# Antibody Fv variants against a Streptomyces UTRA domain-containing protein

The target was a UTRA domain-containing protein from Streptomyces.

Target sequence: MGGSEWVSTSVPYLFVSSGGQGDAWAAEAAAEGRRGGQRIIQAGEVAAPEAVAELLGLPVGQRVVARRRIMYLDGEPCELTDTYYPVSIAGGTALAGTAKIRGGAIRLLADLGHVGVRVREDVTARLGSGHEREQLGLAADEPVLQLTRLTLDDEDRPIQVDIMVMPPRRQKLRYEIRIG

Starting Fv, with heavy (HC) and light (LC) chains each numbered sequentially: VH: EVQLVESGGGLVQPGGSLRLSCAASGFTFSDFNMNWVRQAPGKGLEWVGEILNKAGLGTTHYAESVKGRFTISRDDSKNSLYLQMNSLKTEDTAVYYCARMYWFNDEYYDPDDLLDPWGQGTTVTVSS VL: DIVMTQTPLSLSVTPGQPASISCKSSQSVQNYGGLTFPNWVLQKPGQSPQRLIYENSNRDSGVPDRFSGSGSGTDFTLKISRVEAEDVGVYYCMQNFNLATFGQGTKLEIK

Here is the predicted structure of the unmutated complex.
Amino acid sequence: MGGSEWVSTSVPYLFVSSGGQGDAWAAEAAAEGRRGGQRIIQAGEVAAPEAVAELLGLPVGQRVVARRRIMYLDGEPCELTDTYYPVSIAGGTALAGTAKIRGGAIRLLADLGHVGVRVREDVTARLGSGHEREQLGLAADEPVLQLTRLTLDDEDRPIQVDIMVMPPRRQKLRYEIRIG
Amino acid sequence: EVQLVESGGGLVQPGGSLRLSCAASGFTFSDFNMNWVRQAPGKGLEWVGEILNKAGLGTTHYAESVKGRFTISRDDSKNSLYLQMNSLKTEDTAVYYCARMYWFNDEYYDPDDLLDPWGQGTTVTVSS
Amino acid sequence: DIVMTQTPLSLSVTPGQPASISCKSSQSVQNYGGLTFPNWVLQKPGQSPQRLIYENSNRDSGVPDRFSGSGSGTDFTLKISRVEAEDVGVYYCMQNFNLATFGQGTKLEIK
Repeated sequence: MGGSEWVSTSVPYLFVSSGGQGDAWAAEAAAEGRRGGQRIIQAGEVAAPEAVAELLGLPVGQRVVARRRIMYLDGEPCELTDTYYPVSIAGGTALAGTAKIRGGAIRLLADLGHVGVRVREDVTARLGSGHEREQLGLAADEPVLQLTRLTLDDEDRPIQVDIMVMPPRRQKLRYEIRIG
Repeated sequence: EVQLVESGGGLVQPGGSLRLSCAASGFTFSDFNMNWVRQAPGKGLEWVGEILNKAGLGTTHYAESVKGRFTISRDDSKNSLYLQMNSLKTEDTAVYYCARMYWFNDEYYDPDDLLDPWGQGTTVTVSS
Repeated sequence: DIVMTQTPLSLSVTPGQPASISCKSSQSVQNYGGLTFPNWVLQKPGQSPQRLIYENSNRDSGVPDRFSGSGSGTDFTLKISRVEAEDVGVYYCMQNFNLATFGQGTKLEIK
């Protein structure tokens, strides 16, 4: 009943770390005695999906740098993570490649003058697409949670969009908010 | 050249202790999870335990047969992996290998990151 | 723990003939973005183990193309299309996705 559900929070992924997003995932899993893994499937410039272009404030058809990965917990896929950056920020940088980014993406962006100070997260539920079901090992009627995170700098300029897709039977999103 | 070299094996009496070392070279040791695997005479391979890399906070896991008796540690500044074996039993007699066993947390950054090197092994004999 | 079960445990093959080793896992593997298990490890006589194949079907550098891995779900196979004398040794399937485990090993000998 209270099975192997994973509880996710956003904070470890919003701050500079010594190894980037993969290292943050590994550390979070290790803190619970588990093994976190990831595989980057694609990195490079693509035409922005419509929703991503809207969130980044870009014209329709504008190019973005995309990094797409699969997250694993104890060898089981638990999340699809797509990260998008405006090409004006990330074009021609290590973010466009599949190699490990020493110091992590947040450090790299900060070195380029782009520091996130605020995020907006929207959570929606839907049925998984055929691709998502295949990648996450889902039954046809299994839903997914979609977490969309928009990262803004101190001038409220969009610098990053993350789209994370996860099966709710394996993962819970937790938000703790201080009142007063 | 990626290389793992074990040392510290020997003859020890039941109930005794022994500390094995594994010296690593040719790769960024702190980026990798490390493992101990053993092979009793005439038997197959048996995983002993692991220690995660720096990102994994050096967390250790052990096979049930050795929990509470064996301790894995690492010193990333010396590129060294250790196995402290206490309360040794005759069934712990084996060749002990250190191994880097691929885990896809660092996957596909470099062809060398996909290598699974094993050392040559060091022999531990537990006998009265 | 994921149990890896190999068959046969011993195999005697005439040079030039094919060989096939089966490995069954106690849990299903998700073939996801190319990620799957098992790995296949060979221990030649008098040597330390060395990996041949990772993630079910990917040959390590220097492994001859006569070695191939395949399978899905819980059933996996290592095939050697034409056995050569240098292929003698003990073959293990293993996984390292959830605390590493090895099959029992399959000893390959030349007739």

All structures were predicted, and all effects on binding were computed from them rather than measured.

## Round 1: HC L57->F + HC D106->S + LC F97->V

In the starting design, HC L57 rested against target A27 and LC F97 against target G75, while HC D106 formed a salt bridge with target K100 close to the like-charged target D23. The triple mutant underperformed in silico, leaving the starting design as the incumbent. No reliable pose emerged, and the loss could not be assigned to any one mutation.

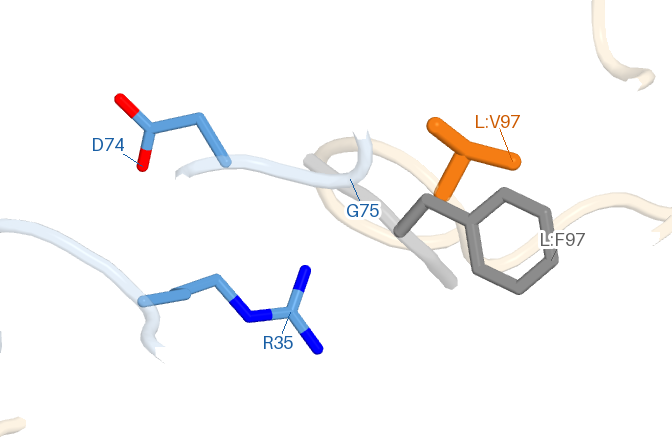
LC F97->V near target R35, D74 and G75, with the old side chain in gray, the new one in orange and target residues in blue. Only one of the repeated predictions is pictured each time, with dashes for its possible hydrogen bonds; only those that persist from model to model count as bonds in the text.

## Round 2: HC D106->G

This mutation removed only the carboxylate that lay near target K100 and D23. Computed binding went down. The variant could not be placed with confidence, but losing the negative charge or loosening CDR-H3 may have outweighed any relief from repulsion by target D23.

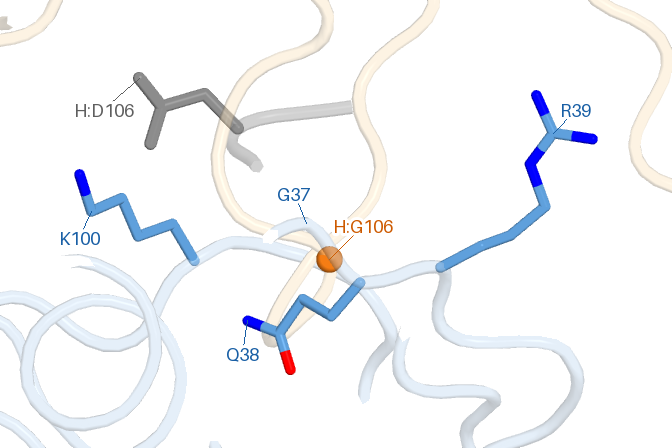
HC D106->G, overlaid on the incumbent's pose beside target G37, Q38, R39 and K100.

## Round 3: HC W103->P

HC W103, which lay against target R35, was replaced with proline. The change was predicted to diminish binding and gave no dependable pose. Proline offers no broad ring face to an arginine and also restricts the backbone, and either effect could have been responsible.

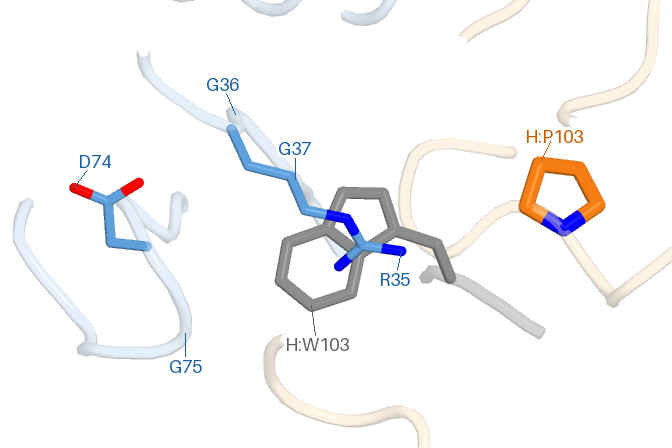
HC W103->P beside target R35, G36, G37, D74 and G75.

## Round 4: HC F104->Q + LC Y32->R + LC L35->W

HC F104 contacted target Q38 and Y72 and shared a backbone hydrogen bond with the former. LC Y32 hydrogen-bonded through its backbone to target Y72 and lay against target P77, E134 and Q135, while LC L35 touched target R39 and Y72. The modelled interface improved greatly, and this variant became the incumbent.

In a shifted pose, the HC Q104 backbone bonded to target R39, LC W35 rested on that same arginine, and LC R32 met target R170 despite their like charges. Elsewhere, HC N105 reached target Y72, HC Y108 formed a backbone hydrogen bond with target K100, and HC Y109 met target R102, while LC G33 lost its bond to target Q135. The wider engagement of CDR-H3 may explain the gain, although no single mutation could be credited.

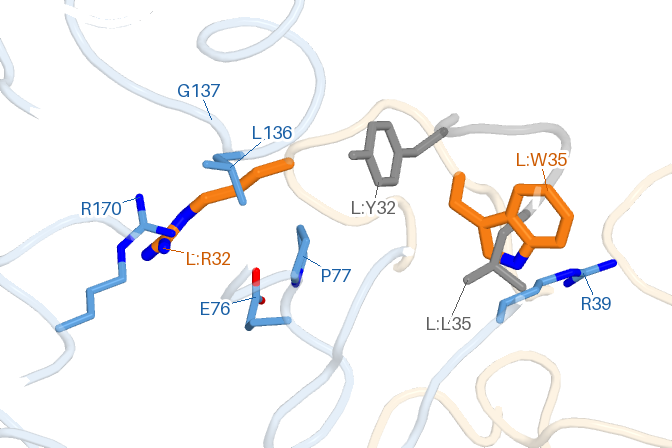
LC Y32->R + LC L35->W near target R39, E76, P77 and R170, with the previous binder overlaid on the new pose.

## Round 5: HC Y109->A

HC Y109, now lying against target K100 and R102, was cut back to alanine. The variant underperformed the incumbent in silico. Alanine still touched both residues, and HC D113 gained a salt bridge with target R102. The tyrosine ring probably covered these long basic side chains more fully than a methyl group could.

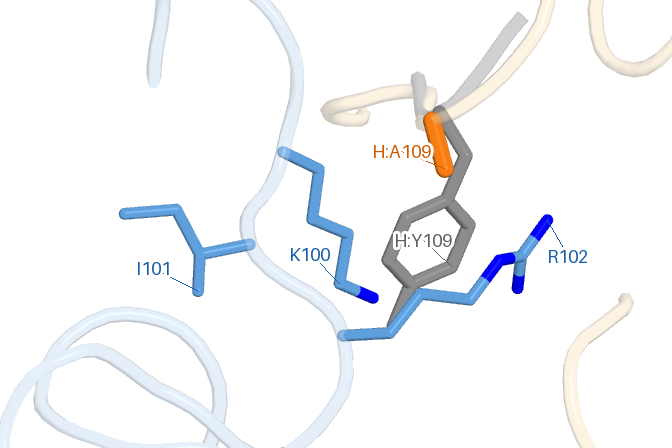
HC Y109->A beside target K100, I101 and R102.

## Round 6: HC K54->E

This mutation reversed the charge of a CDR-H2 residue that had no consistent contact with the target. The modelled interface deteriorated. The HC E54 backbone bonded to target Q21 and the pose moved, adding salt bridges from HC D106 to target K100 and from HC E107 to target R67, plus contact between LC N31 and target Y72. However, HC A55 left target D23, HC W103 left target G75, and HC N105 lost its backbone bond with target Q38. These losses apparently outweighed the new charge pairs.

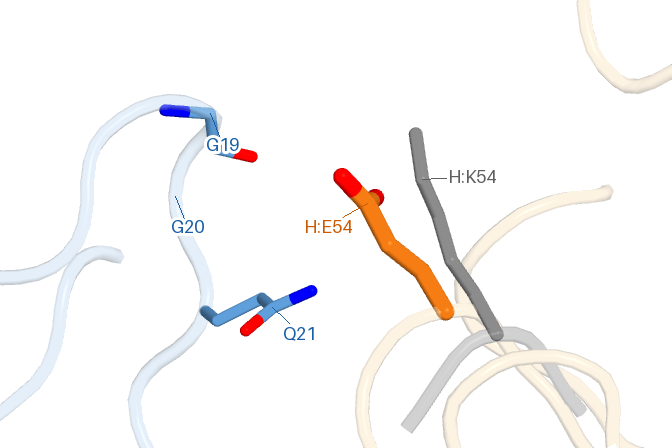
HC K54->E near target G19, G20 and Q21.

## Round 7: HC E50->Y

Tyrosine replaced HC E50, the salt-bridge partner of target R35. Computed binding fell sharply, and the pose became uncertain. The charge pair was probably an important anchor, though the bulkier ring may also have been hard to accommodate.

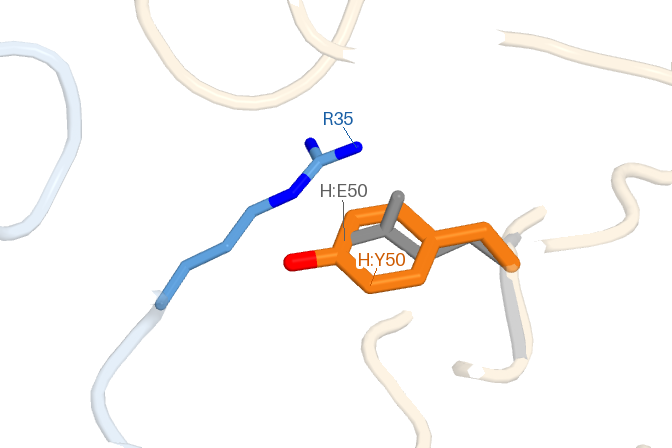
HC E50->Y, overlaid on the incumbent's pose beside target R35.

## Round 8: HC Q104->L

HC Q104, whose backbone hydrogen-bonded to target R39, was changed to leucine. This was predicted to boost binding and was carried forward. HC L104 made a backbone hydrogen bond with target Q38 and nestled against target Y72, much as the starting phenylalanine had. A nonpolar side chain likely suited that aromatic neighbor better than an amide did.

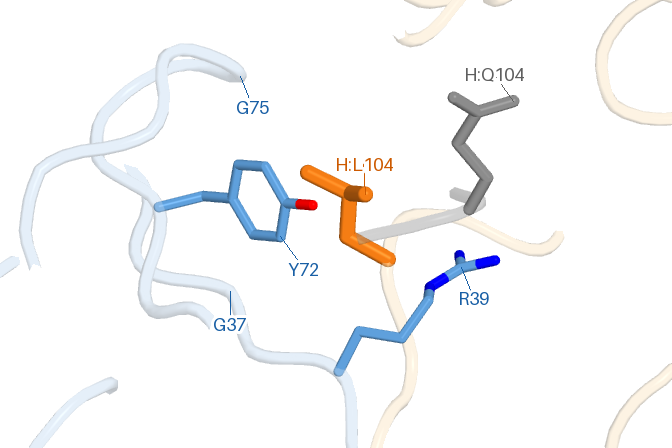
HC Q104->L among target G37, R39, Y72 and G75.

## Round 9: HC D106->G

The mutation from round 2 recurred in an incumbent where HC D106 only grazed target Q38. Again the modelled interface deteriorated. Glycine made a backbone hydrogen bond with target Q38, which also gained a bond from HC E107, but HC L52 lost contact with target R35. Because glycine fared worse in both settings, added loop flexibility or reduced negative charge was a likelier cause than the loss of one particular salt bridge.

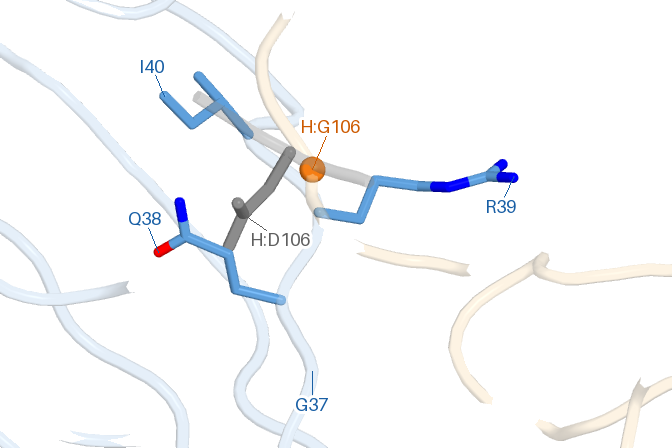
HC D106->G alongside target G37, Q38, R39 and I40.

## Round 10: HC A55->G + LC R32->Y + LC F97->M

HC A55 touched target D23 and shared a backbone bond with target A27. LC R32 held target E76 through a salt bridge and a backbone hydrogen bond, and also contacted target P77 and R170. LC F97 lay over target G75 and E76. Together, the mutations were predicted to diminish binding severely.

HC G55 kept only the backbone bond, LC Y32 moved to target Q135 and G137, and LC M97 touched target G75 and bonded to its backbone. New contacts from HC T59 and H61 to target G33, and from LC N31 to target Y72, did not compensate. The lost hold on target E76 was a plausible cause, but the mutations were not tested separately.

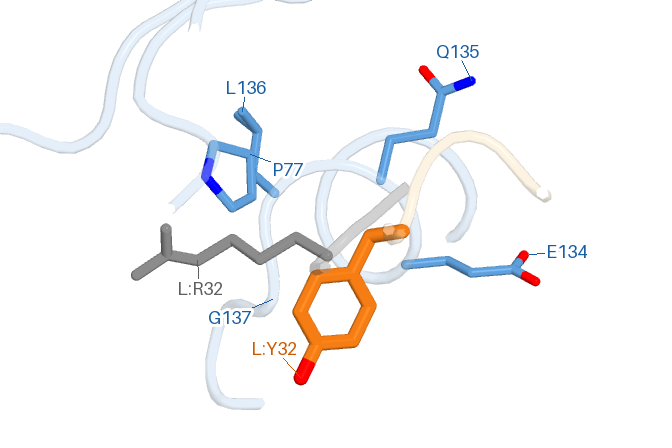
LC R32->Y near target P77, E134, Q135 and G137, with the previous binder overlaid on the new pose.

## Round 11: HC Y102->E

HC Y102, which hydrogen-bonded to target R39, was exchanged for glutamate. In silico, the variant underperformed by a wide margin. With no trustworthy pose, contacts could not explain the result. Although glutamate can pair with arginine, it may have lacked the reach or loop-supporting bulk of tyrosine.

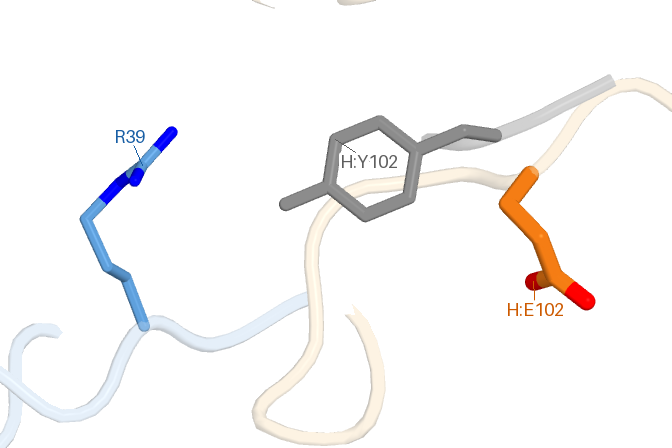
HC Y102->E beside target R39.

## Round 12: LC G33->N

Asparagine replaced LC G33, which only brushed target P77, E134 and Q135. Computed binding was essentially unchanged, so the incumbent stayed. LC N33 hydrogen-bonded to target Y72 and the target Q135 backbone and pressed against target P77, while HC E107 bonded to target Q38. HC L104 lost contact with target Y72, which may have cancelled these gains.

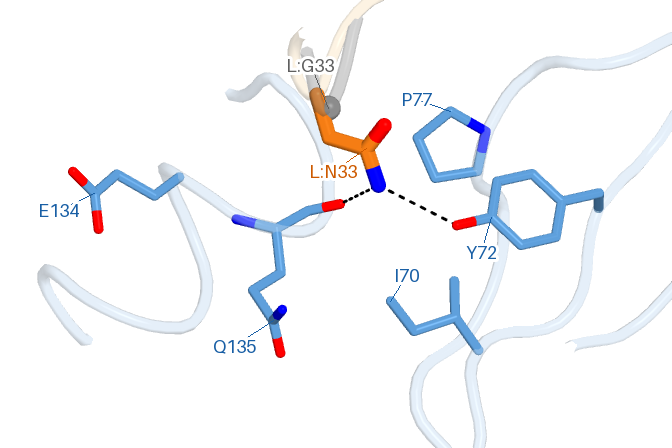
LC G33->N among target I70, Y72, P77, E134 and Q135.

## Round 13: LC W35->L

LC W35, which rested on target R39, was returned to the starting leucine. Computed binding went up, making this variant the incumbent. Leucine contacted both target R39 and Y72, and HC E107 gained a hydrogen bond to target Q38. The smaller side chain seemed to fit this site better, suggesting that the gain in round 4 had not depended on tryptophan.

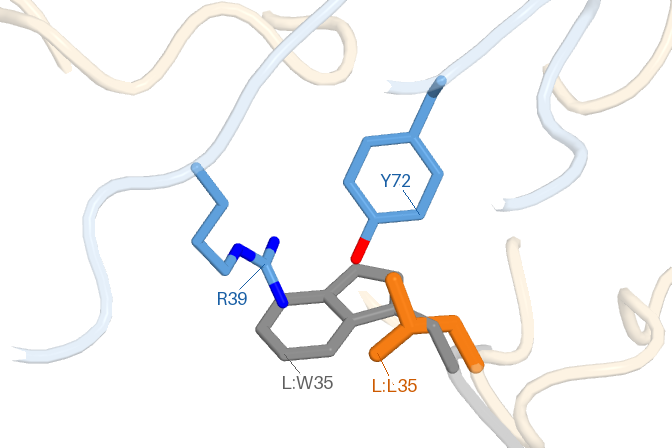
LC W35->L beside target R39 and Y72.

## Round 14: HC G56->R

HC G56, in marginal contact with target A26 and A30, was changed to arginine. The modelled interface held about level, and the mutation was not kept. HC R56 lay against target A26 and bonded to the target G36 backbone, but approached the like-charged target R35. HC L104 also left target Y72, and HC E107 lost its contact with target I40 and its salt bridge with target R69. Gains and losses presumably balanced.

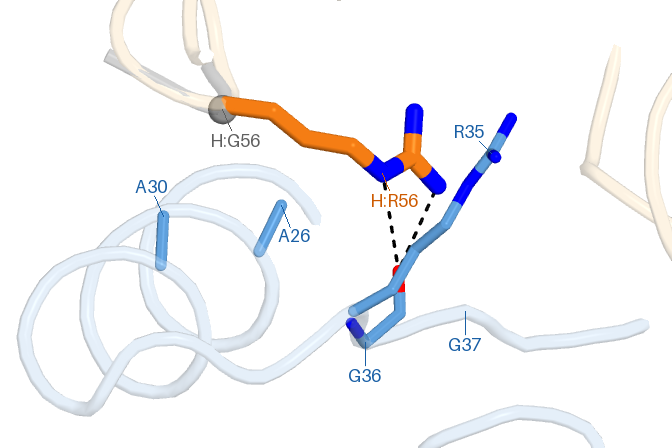
HC G56->R near target A26, A30, R35 and G36.

## Final design and predicted preferences

The best design was the round 13 variant, which far outperformed the start in silico and had a confidently predicted interface. Its net mutations were HC F104->L + LC Y32->R.

Final Fv: VH: EVQLVESGGGLVQPGGSLRLSCAASGFTFSDFNMNWVRQAPGKGLEWVGEILNKAGLGTTHYAESVKGRFTISRDDSKNSLYLQMNSLKTEDTAVYYCARMYWLNDEYYDPDDLLDPWGQGTTVTVSS VL: DIVMTQTPLSLSVTPGQPASISCKSSQSVQNRGGLTFPNWVLQKPGQSPQRLIYENSNRDSGVPDRFSGSGSGTDFTLKISRVEAEDVGVYYCMQNFNLATFGQGTKLEIK

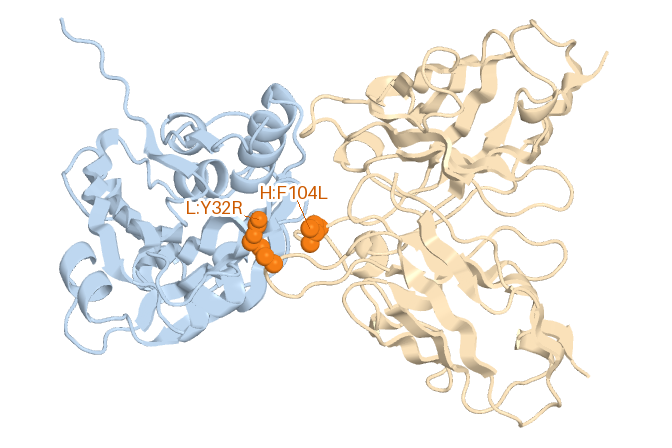
The final complex, with the target in pale blue, the binder in pale orange and side chains that differ from the start as orange spheres.

The predictions favored acidic side chains facing the target's arginines: HC E50 at target R35, HC D106 and LC E55 at target R39, and HC E107 at target R67 and R69. Aromatic residues were preferred at HC 102 near target R39, HC 103 over target R35 and the adjacent glycines, and HC 109 against target K100 and R102. Around target Y72, leucine was favored over glutamine at HC 104 and over tryptophan at LC 35. Arginine at LC 32, paired with target E76, was supported only by combined mutations, as were the nonpolar HC A55, HC L57 and LC F97.

The predictions argued against glycine at HC 106, proline at HC 103, alanine at HC 109 and, especially, tyrosine at HC 50. Despite the basic target surface, they also disfavored glutamate at HC 54 and strongly disfavored it at HC 102. Larger side chains at LC 33 and HC 56 brought no computed benefit, as their new contacts came with the loss of existing ones.